The target is an O-methyltransferase from Streptosporangiales.

Target sequence: MEVGSGCGVSGVYLMRGMPKDAVLTSVDIEPEHQRLAKQAYREAGLSGFRTRMIIGPALEVLPRLTDGAYDMVFCDAAKREYPEYLVDALRLLRPGGVVAFDNALWHDRVADPDRRDPDTEAIREVHRMIREDDRLVPLLIPVGDGLLCAVRRD

Starting binder: MTKEEAKELLAFLSSIAEMPFSEIYKARKKFKKYRKRYPGFNFDGFTVGEVLEMLRIAKEILREIANQ

In silico complex, binder last:
């Protein structure tokens, strides 16, 4: 699953890492992002993959999705919503499933004590939530703007 | 990537995740040193797809550890 389709760049990379019989579920509030994403999939030769496009606010869509039905949740939408995405992702993931948060260092703003804007604080909070949850194995890849992952035990 | 290499990488990335934010520079420096041990693994262009492949391998390893 992907939260925040953008122009399809992350969706292309996700599908290249998927088995051919897997399904990409993409949630985005903006229909134009999903239209551009599907075009990018076609241009990348990925039209054979099954995709499910859901238009709507992530915080309204995610609660309606099936518990324990997902292997992977990739988050790249509203940064201030990241803590809430984590709560939903833990419900949606199978044991051994992975949630990943892009922009996890947020231009290194997480290290600047004078940065207290809602986006930076939310990214700090999702790091803390992952570190403090014994059900999760935290991983941080400090390349680019950082990728924070949590692997669900069980 | 081998199963043993994946275990080492996971332990390393987990140690990075536990570092204070004030040490981001140090975390990036440690990662640079780490990548030299695995010259065939390209971390400079690390994409979401490459991360997901690594995490797919990690998922199997973590399930094995959790069963102990």
């Amino acid at each position: 699953m992907e939260v925040g389709s953008g122009c399809g760049v992350s969706g292309v990379y996700l599908m290249r890492g998927m088995p051919k019989d897997a399904v990409l579920t993409s949630v985005d509030i903006e229909p134009e992002h999903q239209r551009l994403a599907k075009q990018a999939y076609r241009e990348a030769g990925l039209s054979g993959f099954r995709t499910r496009m859901i238009i709507g606010p992530a915080l309204e869509v995610l609660p309606r999705l099936t518990d324990g039905a997902y292997d992977m949740v990739f988050c790249d939408a509203a940064k201030r919503e990241y803590p809430e995405y984590l709560v939903d992702a833990l419900r949606l993931l199978r044991p051994g499933g992975v949630v990943a948060f892009d922009n996890a260092l947020w231009h290194d703003r997480v290290a600047d004590p004078d940065r207290r804007d809602p986006d930076t604080e939310a990214i700090r909070e999702v790091h803390r939530m992952i570190r403090e949850d014994d059900r999760l194995v935290p991983l941080l890849i400090p390349v680019g703007d950082g990728l924070l992952c949590a692997v669900r035990r069980d | 990537m081998t199963k043993e290499e994946a275990k080492e990488l996971l332990a390393f990335l987990s140690s990075i995740a536990e570092m204070p934010f004030s040490e981001i520079y140090k975390a990036r420096k440690k990662f640079k040193k780490y990548r030299k041990r695995y010259p065939g693994f390209n971390f400079d262009g690390f994409t979401v797809g490459e991360v997901l492949e690594m995490l797919r391998i990690a998922k199997e390893i973590l399930r094995e550890i959790a069963n102990q």

All structures here are predicted, and every verdict on binding is computed from their interfaces rather than measured.

## Positions 14, 21 and 53

What happens when the binder has phenylalanine in place of Ser14, tyrosine in place of Phe21 and leucine in place of Glu53? Predicted affinity decreases sharply, and no reliable complex emerges. In the starting design, Ser14 hydrogen-bonds to the backbone of the target's Pro138, which a phenylalanine side chain cannot do. Phe21 rests against the target's Val110, Ala111, Arg124 and His127, while Glu53 hardly makes contact. No single change can be blamed.

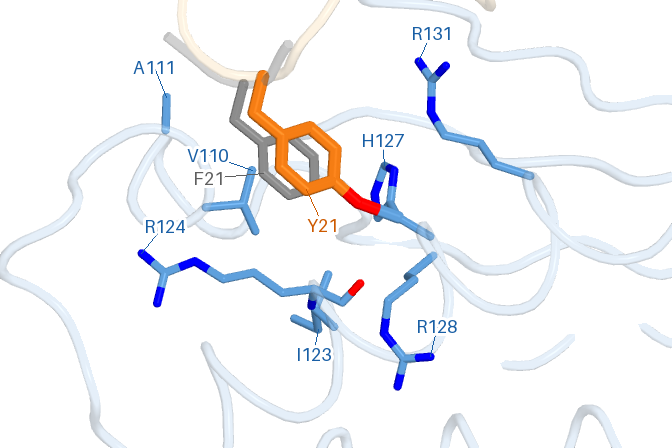
Tyrosine (orange) in place of Phe21 (gray), with target residues in blue, including Val110, Arg124 and His127. Throughout, dashed lines are the polar contacts of just the one model drawn; a bond that most other predictions lack is treated as absent in the text.

## Positions 13 and 24

How about lysine in place of Leu13 and glycine in place of Ile24? This mutant ranks far worse and cannot be placed with confidence. Leu13 lies against the target's Leu139 and Ile141, and Ile24 against its Leu105 and Ala111. Adding charge at one hydrophobic patch and stripping a side chain from another could each be costly.

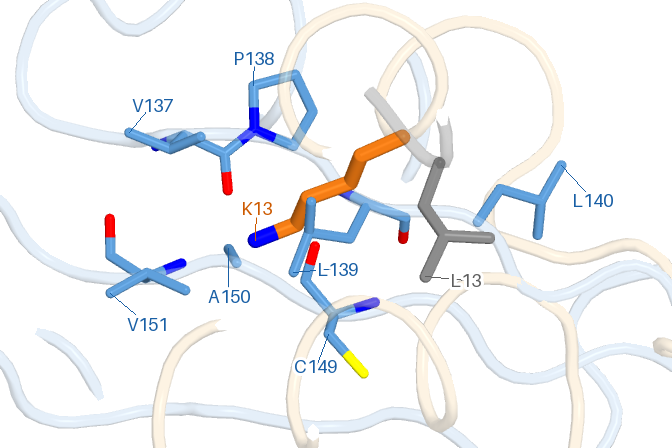
Lysine in place of Leu13, overlaid on the earlier pose near the target's Leu139 and Leu140.

## Positions 51 and 52

Does tryptophan in place of Val51, with methionine in place of Leu52, make a difference? The predicted effect is about neutral, so the starting design stays. Tryptophan keeps the contact with the target's Ile141 but loses Leu147, and methionine meets the same Leu14 and Met72 as before. Both positions remain hydrophobic, which may explain the tolerance.

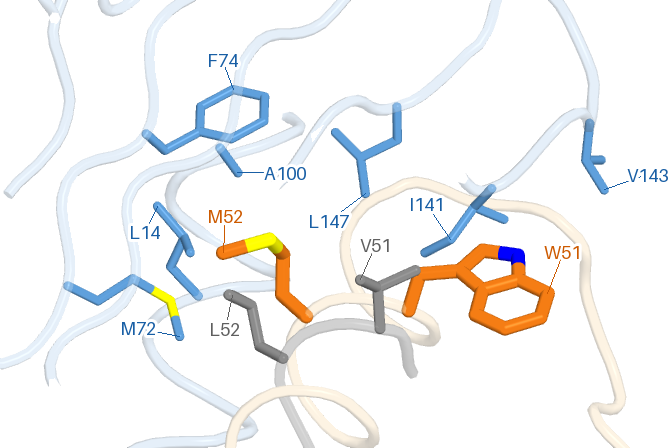
Tryptophan in place of Val51 and methionine in place of Leu52, near the target's Leu14, Met72, Ile141 and Leu147.

## Positions 22, 31 and 47

What comes of proline in place of Ser22, tyrosine in place of Phe31 and serine in place of Thr47? The mutant outperforms in silico and becomes the best design so far, with all three changes carried forward. Their own contacts explain little: proline grazes the target's Ala111, tyrosine keeps Pro142 but loses Val143, and serine loosens the contact with Tyr13. The benefit may lie elsewhere, as the binder's Phe21 now reaches the target's Arg128 and Arg131, and Ile24 reaches Leu140.

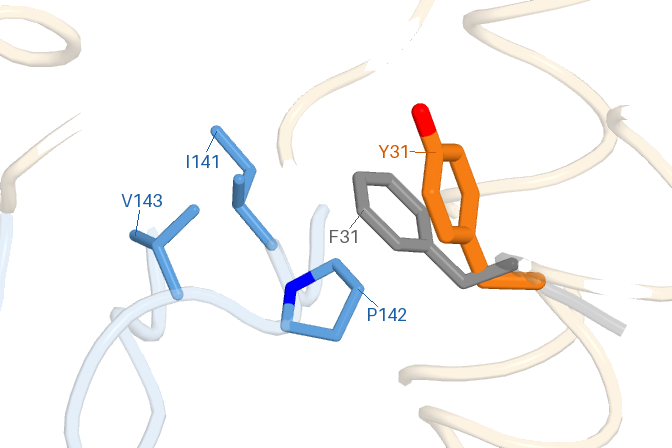
Tyrosine in place of Phe31, beside the target's Ile141, Pro142 and Val143.

## Position 24

What does serine in place of Ile24 do by itself? The change is computed to be strongly unfavorable, leaving no trustworthy pose. Isoleucine, on the binder's second helix, spans the target's Leu105, Ala111 and Leu140. A small polar side chain probably leaves that greasy patch uncovered.

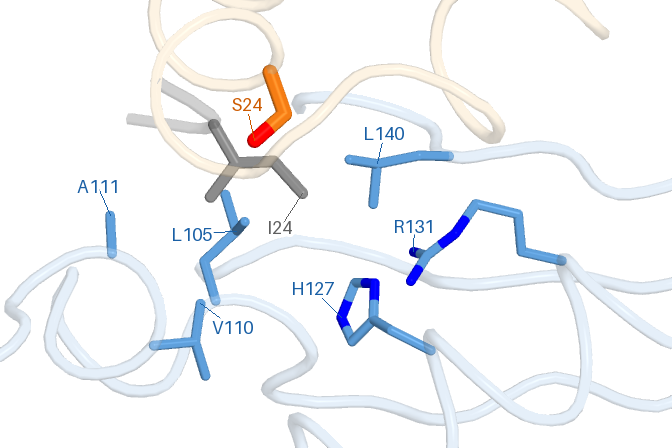
Serine in place of Ile24, near the target's Leu105, Ala111 and Leu140.

## Positions 18, 52 and 66

Now take aspartate in place of Glu18, glutamate in place of Leu52 and tyrosine in place of Ala66: how does that fare? It ranks far worse, with no dependable complex. Glu18 is peripheral, but Leu52 sits against the target's Phe74 and Leu147, and Ala66 against its Val137 and Val151. Burying a charge at 52 is a likely cost, though the changes are not separated here.

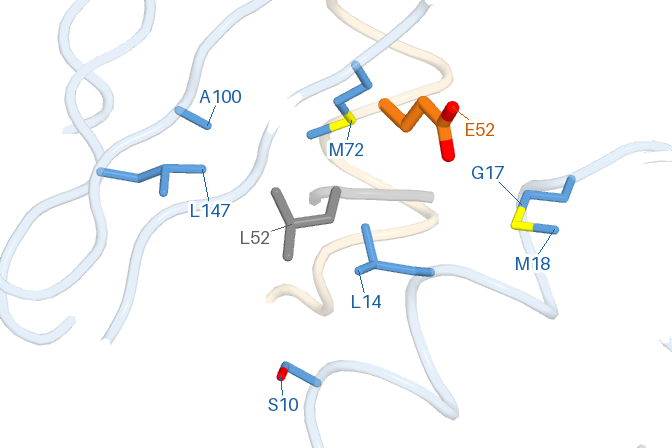
Glutamate in place of Leu52, near the target's Leu14, Met72, Ala100 and Leu147.

## Position 14

And aspartate in place of Ser14? Predicted affinity decreases steeply, and the pose becomes uncertain. Serine, on the first helix, can donate a hydrogen bond to the backbone carbonyl of the target's Pro138. Aspartate, like the phenylalanine tried earlier, is larger and lacks that hydroxyl, suggesting that a small donor suits this spot.

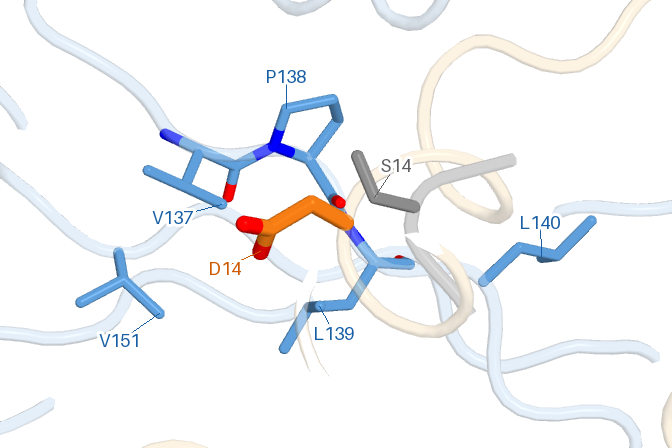
Aspartate in place of Ser14, overlaid on the earlier pose beside the target's Pro138 and Leu139.

## Positions 17, 24 and 43

What follows from valine in place of Ala17, valine in place of Ile24 and tryptophan in place of Phe43? The predicted effect is strongly negative. The binder shifts, and Val17 still touches the target's Pro138 to Leu140 but loses the backbone hydrogen bond to Arg131. Val24 retains only the target's Leu105, and Trp43 gives up Ile141 and Val143. Crowding at 17 and lost packing at the other two may all contribute.

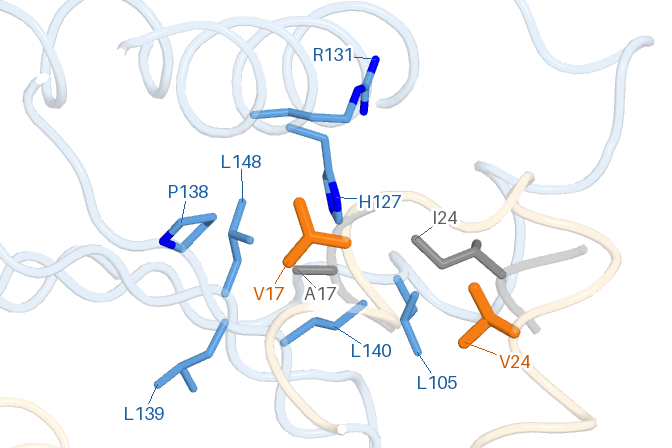
Valine in place of both Ala17 and Ile24, near the target's Leu105, Arg131 and Pro138 to Leu140.

## Positions 16, 47 and 63

What about leucine in place of Ile16, threonine in place of Ser47 and lysine in place of Arg63? Conservative as these look, the mutant underperforms badly in silico. Leucine adds a contact with the target's Pro142, and threonine packs against its Tyr13. Lysine, however, loses arginine's salt bridge to the target's Asp154 and its contacts with Pro95 and Gly96. The pose also moves, taking the binder's Phe21 off the target's Arg128 and Arg131, so the cause may be shared.

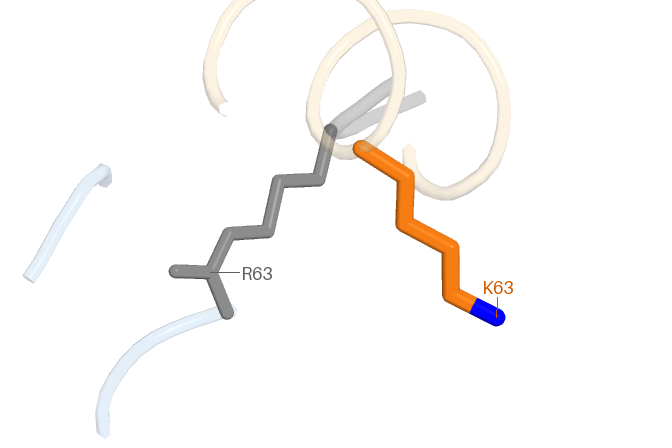
Lysine in place of Arg63, with the old binder overlaid on the new pose and no target residue near enough to draw.

## Positions 18 and 26

Does anything change with arginine in place of Glu18 and serine in place of Lys26? Predicted affinity holds about steady, and neither change is kept. Arginine leans on the target's Pro138, which glutamate only brushed, and position 26 makes no lasting contact either way. Both seem marginal to the interface.

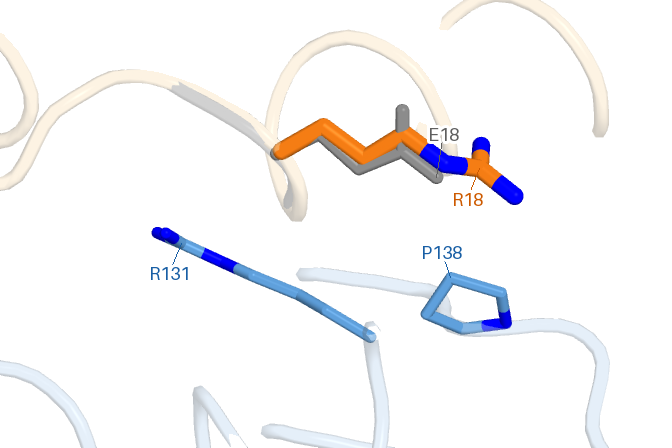
Arginine in place of Glu18, near the target's Arg131 and Pro138.

## Tryptophan at 24

What would tryptophan in place of Ile24 bring? It ranks far worse, and no credible pose is found. The large ring may not fit among the target's Leu105, Ala111 and Leu140. Taken with the smaller replacements, this suggests that shape matters here as well as hydrophobicity.

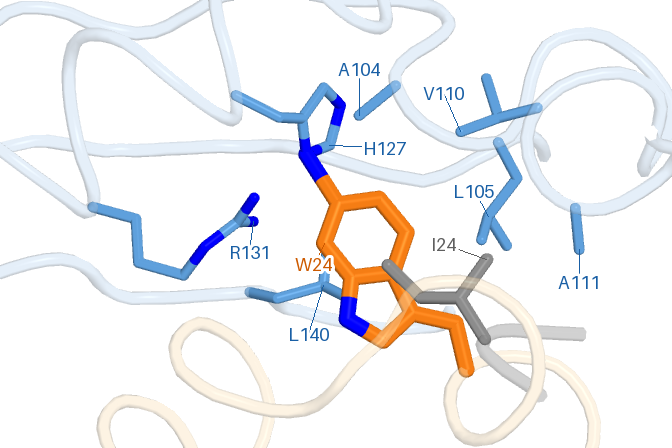
Tryptophan in place of Ile24, near the target's Leu105, Ala111 and Leu140.

## Position 66

How does tyrosine in place of Ala66 fare alone? The predicted effect is negative. Alanine, near the end of the third helix, nestles against the target's Val137 and Val151, with a backbone hydrogen bond to Arg153. Tyrosine only rests on Arg153, presumably too bulky to sit as close. This milder setback suggests that it does not fully account for the earlier triple mutant.

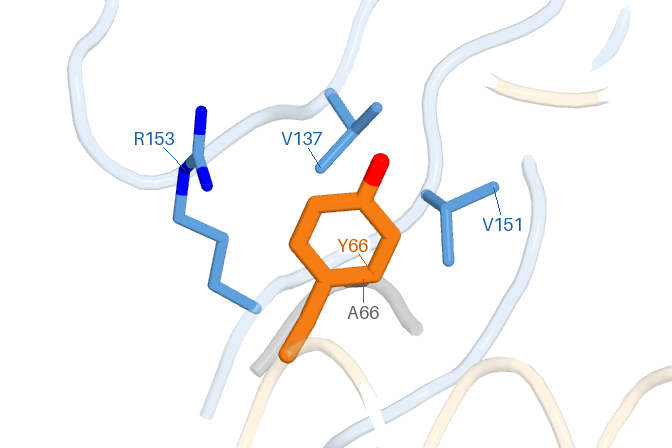
Tyrosine in place of Ala66, near the target's Val137, Val151 and Arg153.

## Position 59

What of tyrosine in place of Lys59? Predicted affinity increases, making this the best design so far. Lysine forms a salt bridge with the target's Asp71 but also lies near its positively charged Arg94. Tyrosine instead packs against the target's Gly96, Val137 and Val151. Covering nonpolar surface and removing a repulsion apparently outweigh the lost salt bridge.

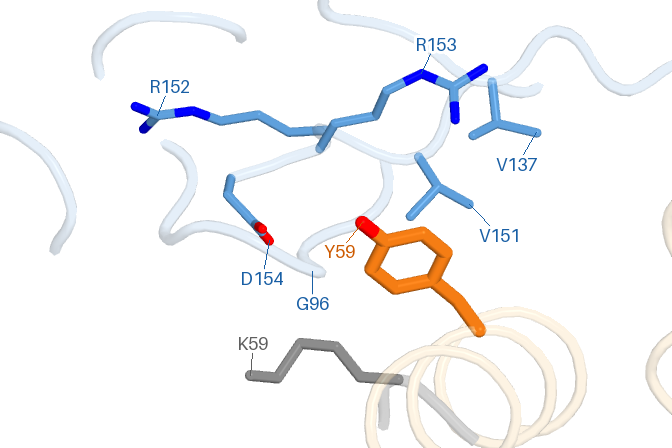
Tyrosine in place of Lys59, with the old binder overlaid on the new pose, near the target's Gly96, Val137 and Val151.

## Position 24 alongside Tyr59

With Tyr59 present, how does serine in place of Ile24 behave? Again it is computed to be highly unfavorable, with no reliable pose. The gain on the third helix does not seem to make up for lost packing against the target's Leu105, Ala111 and Leu140.

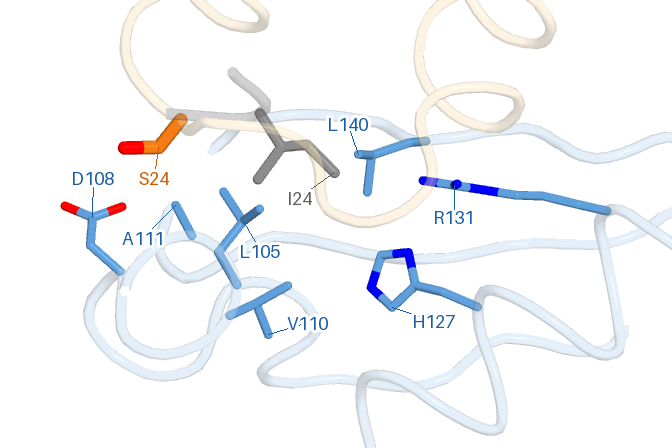
Serine in place of Ile24, overlaid on the earlier pose near the target's Leu105, Ala111 and Leu140.

## Positions 10, 16 and 51

Where do glutamate in place of Leu10, threonine in place of Ile16 and isoleucine in place of Val51 lead? The mutant ranks far worse. Glutamate leaves the target's Leu139 for Val137, threonine trades packing on its Leu140 for a hydrogen bond to that backbone, and position 51 stays barely engaged. The binder's Ser14 also loses its hydrogen bond. A more polar first helix probably suits this hydrophobic strand poorly.

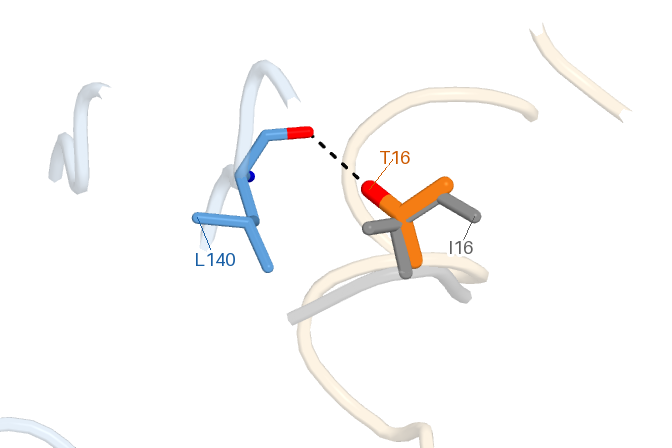
Threonine in place of Ile16, beside the target's Leu140.

## Positions 52 and 60

What is the effect of isoleucine in place of Leu52 and valine in place of Glu60? It is computed to be roughly neutral, and the best design so far stands. Isoleucine keeps the target's Met72 and Ala100 and adds Val98, while position 60 stays clear of the target. As with methionine, another similarly sized hydrophobic residue seems acceptable at 52.

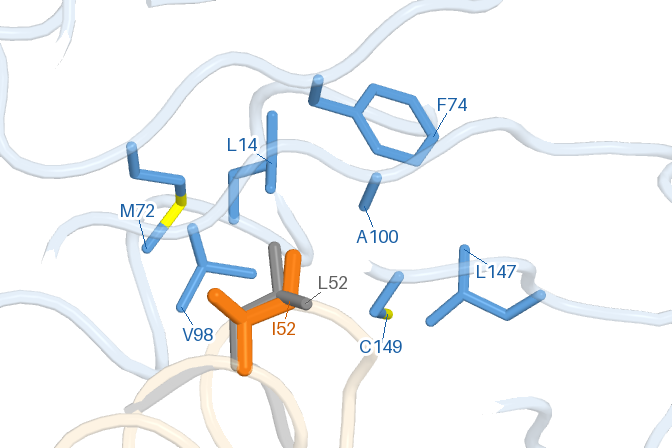
Isoleucine in place of Leu52, near the target's Met72, Val98 and Ala100.

## Positions 27 and 44

What happens with serine in place of Ala27 and glutamate in place of Asp44? The predicted effect is positive, and both changes join the best design so far. Serine keeps the contact with the target's Pro142, the longer glutamate now packs against its Val143, and the binder's Ile16 also reaches Pro142. Closer packing around this target loop may be the reason, though neither change is tested alone.

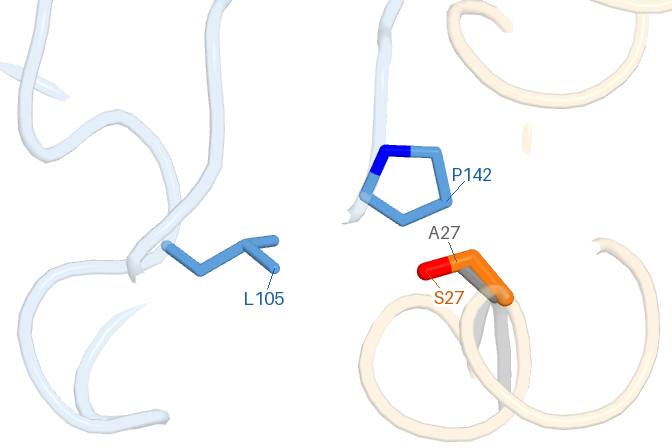
Serine in place of Ala27, near the target's Leu105 and Pro142.

## Positions 18 and 24

How does asparagine in place of Glu18 combine with serine in place of Ile24? The mutant underperforms in silico and is set aside. Asparagine remains peripheral. Serine this time finds a hydrogen bond to the target's Asp108, but that apparently cannot replace isoleucine's hydrophobic contacts. The binder's Ala17 and Phe21 also lose their hold on the target's Arg131.

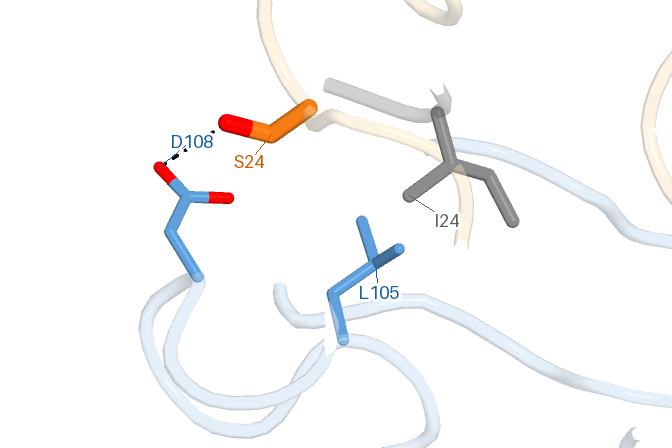
Serine in place of Ile24, with the old binder overlaid on the new pose, near the target's Leu105 and Asp108.

## The overall best design

The best design carries Pro22, Ser27, Tyr31, Glu44, Ser47 and Tyr59. It ranks far better than the start, and its interface is predicted with confidence.

Final sequence: MTKEEAKELLAFLSSIAEMPFPEIYKSRKKYKKYRKRYPGFNFEGFSVGEVLEMLRIAYEILREIANQ

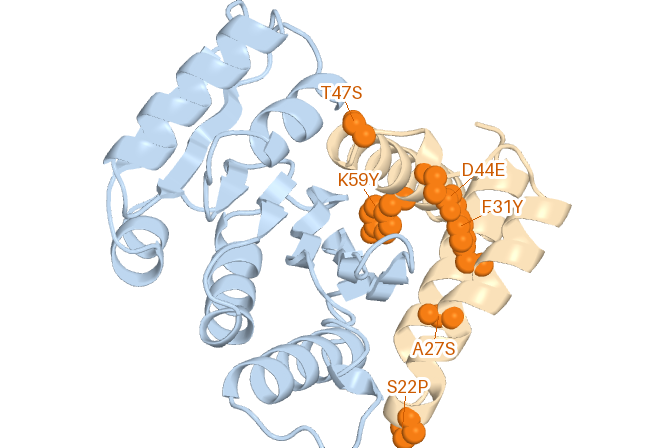
The final complex, with the target pale blue, the binder pale orange and the side chains that differ from the start as orange spheres.

## What this target wants

The predictions favor hydrophobic cover along the target's strand from Pro138 to Ile141, supplied by the binder's Leu10, Leu13, Ile16 and a small Ala17, with Ser14 hydrogen-bonding to the backbone. On the second helix, they favor isoleucine at 24 against the target's Leu105, Ala111 and Leu140. Nearby, the binder's Phe21 lies against the target's helix from Arg124 to Arg131, and Arg28 pairs with its Asp108.

On the third helix, they favor a medium-sized hydrophobic residue at 52, tyrosine over lysine at 59 and alanine over tyrosine at 66. Arg63, paired with the target's Asp154, also looks worth keeping, though it is never changed alone. Positions 18, 26, 51 and 60 appear more forgiving.

The models disfavor shrinking or enlarging Ile24, replacing Ser14 with a larger residue that lacks its hydroxyl and, on the evidence of combined changes, putting charge at the hydrophobic positions 10, 13 and 52.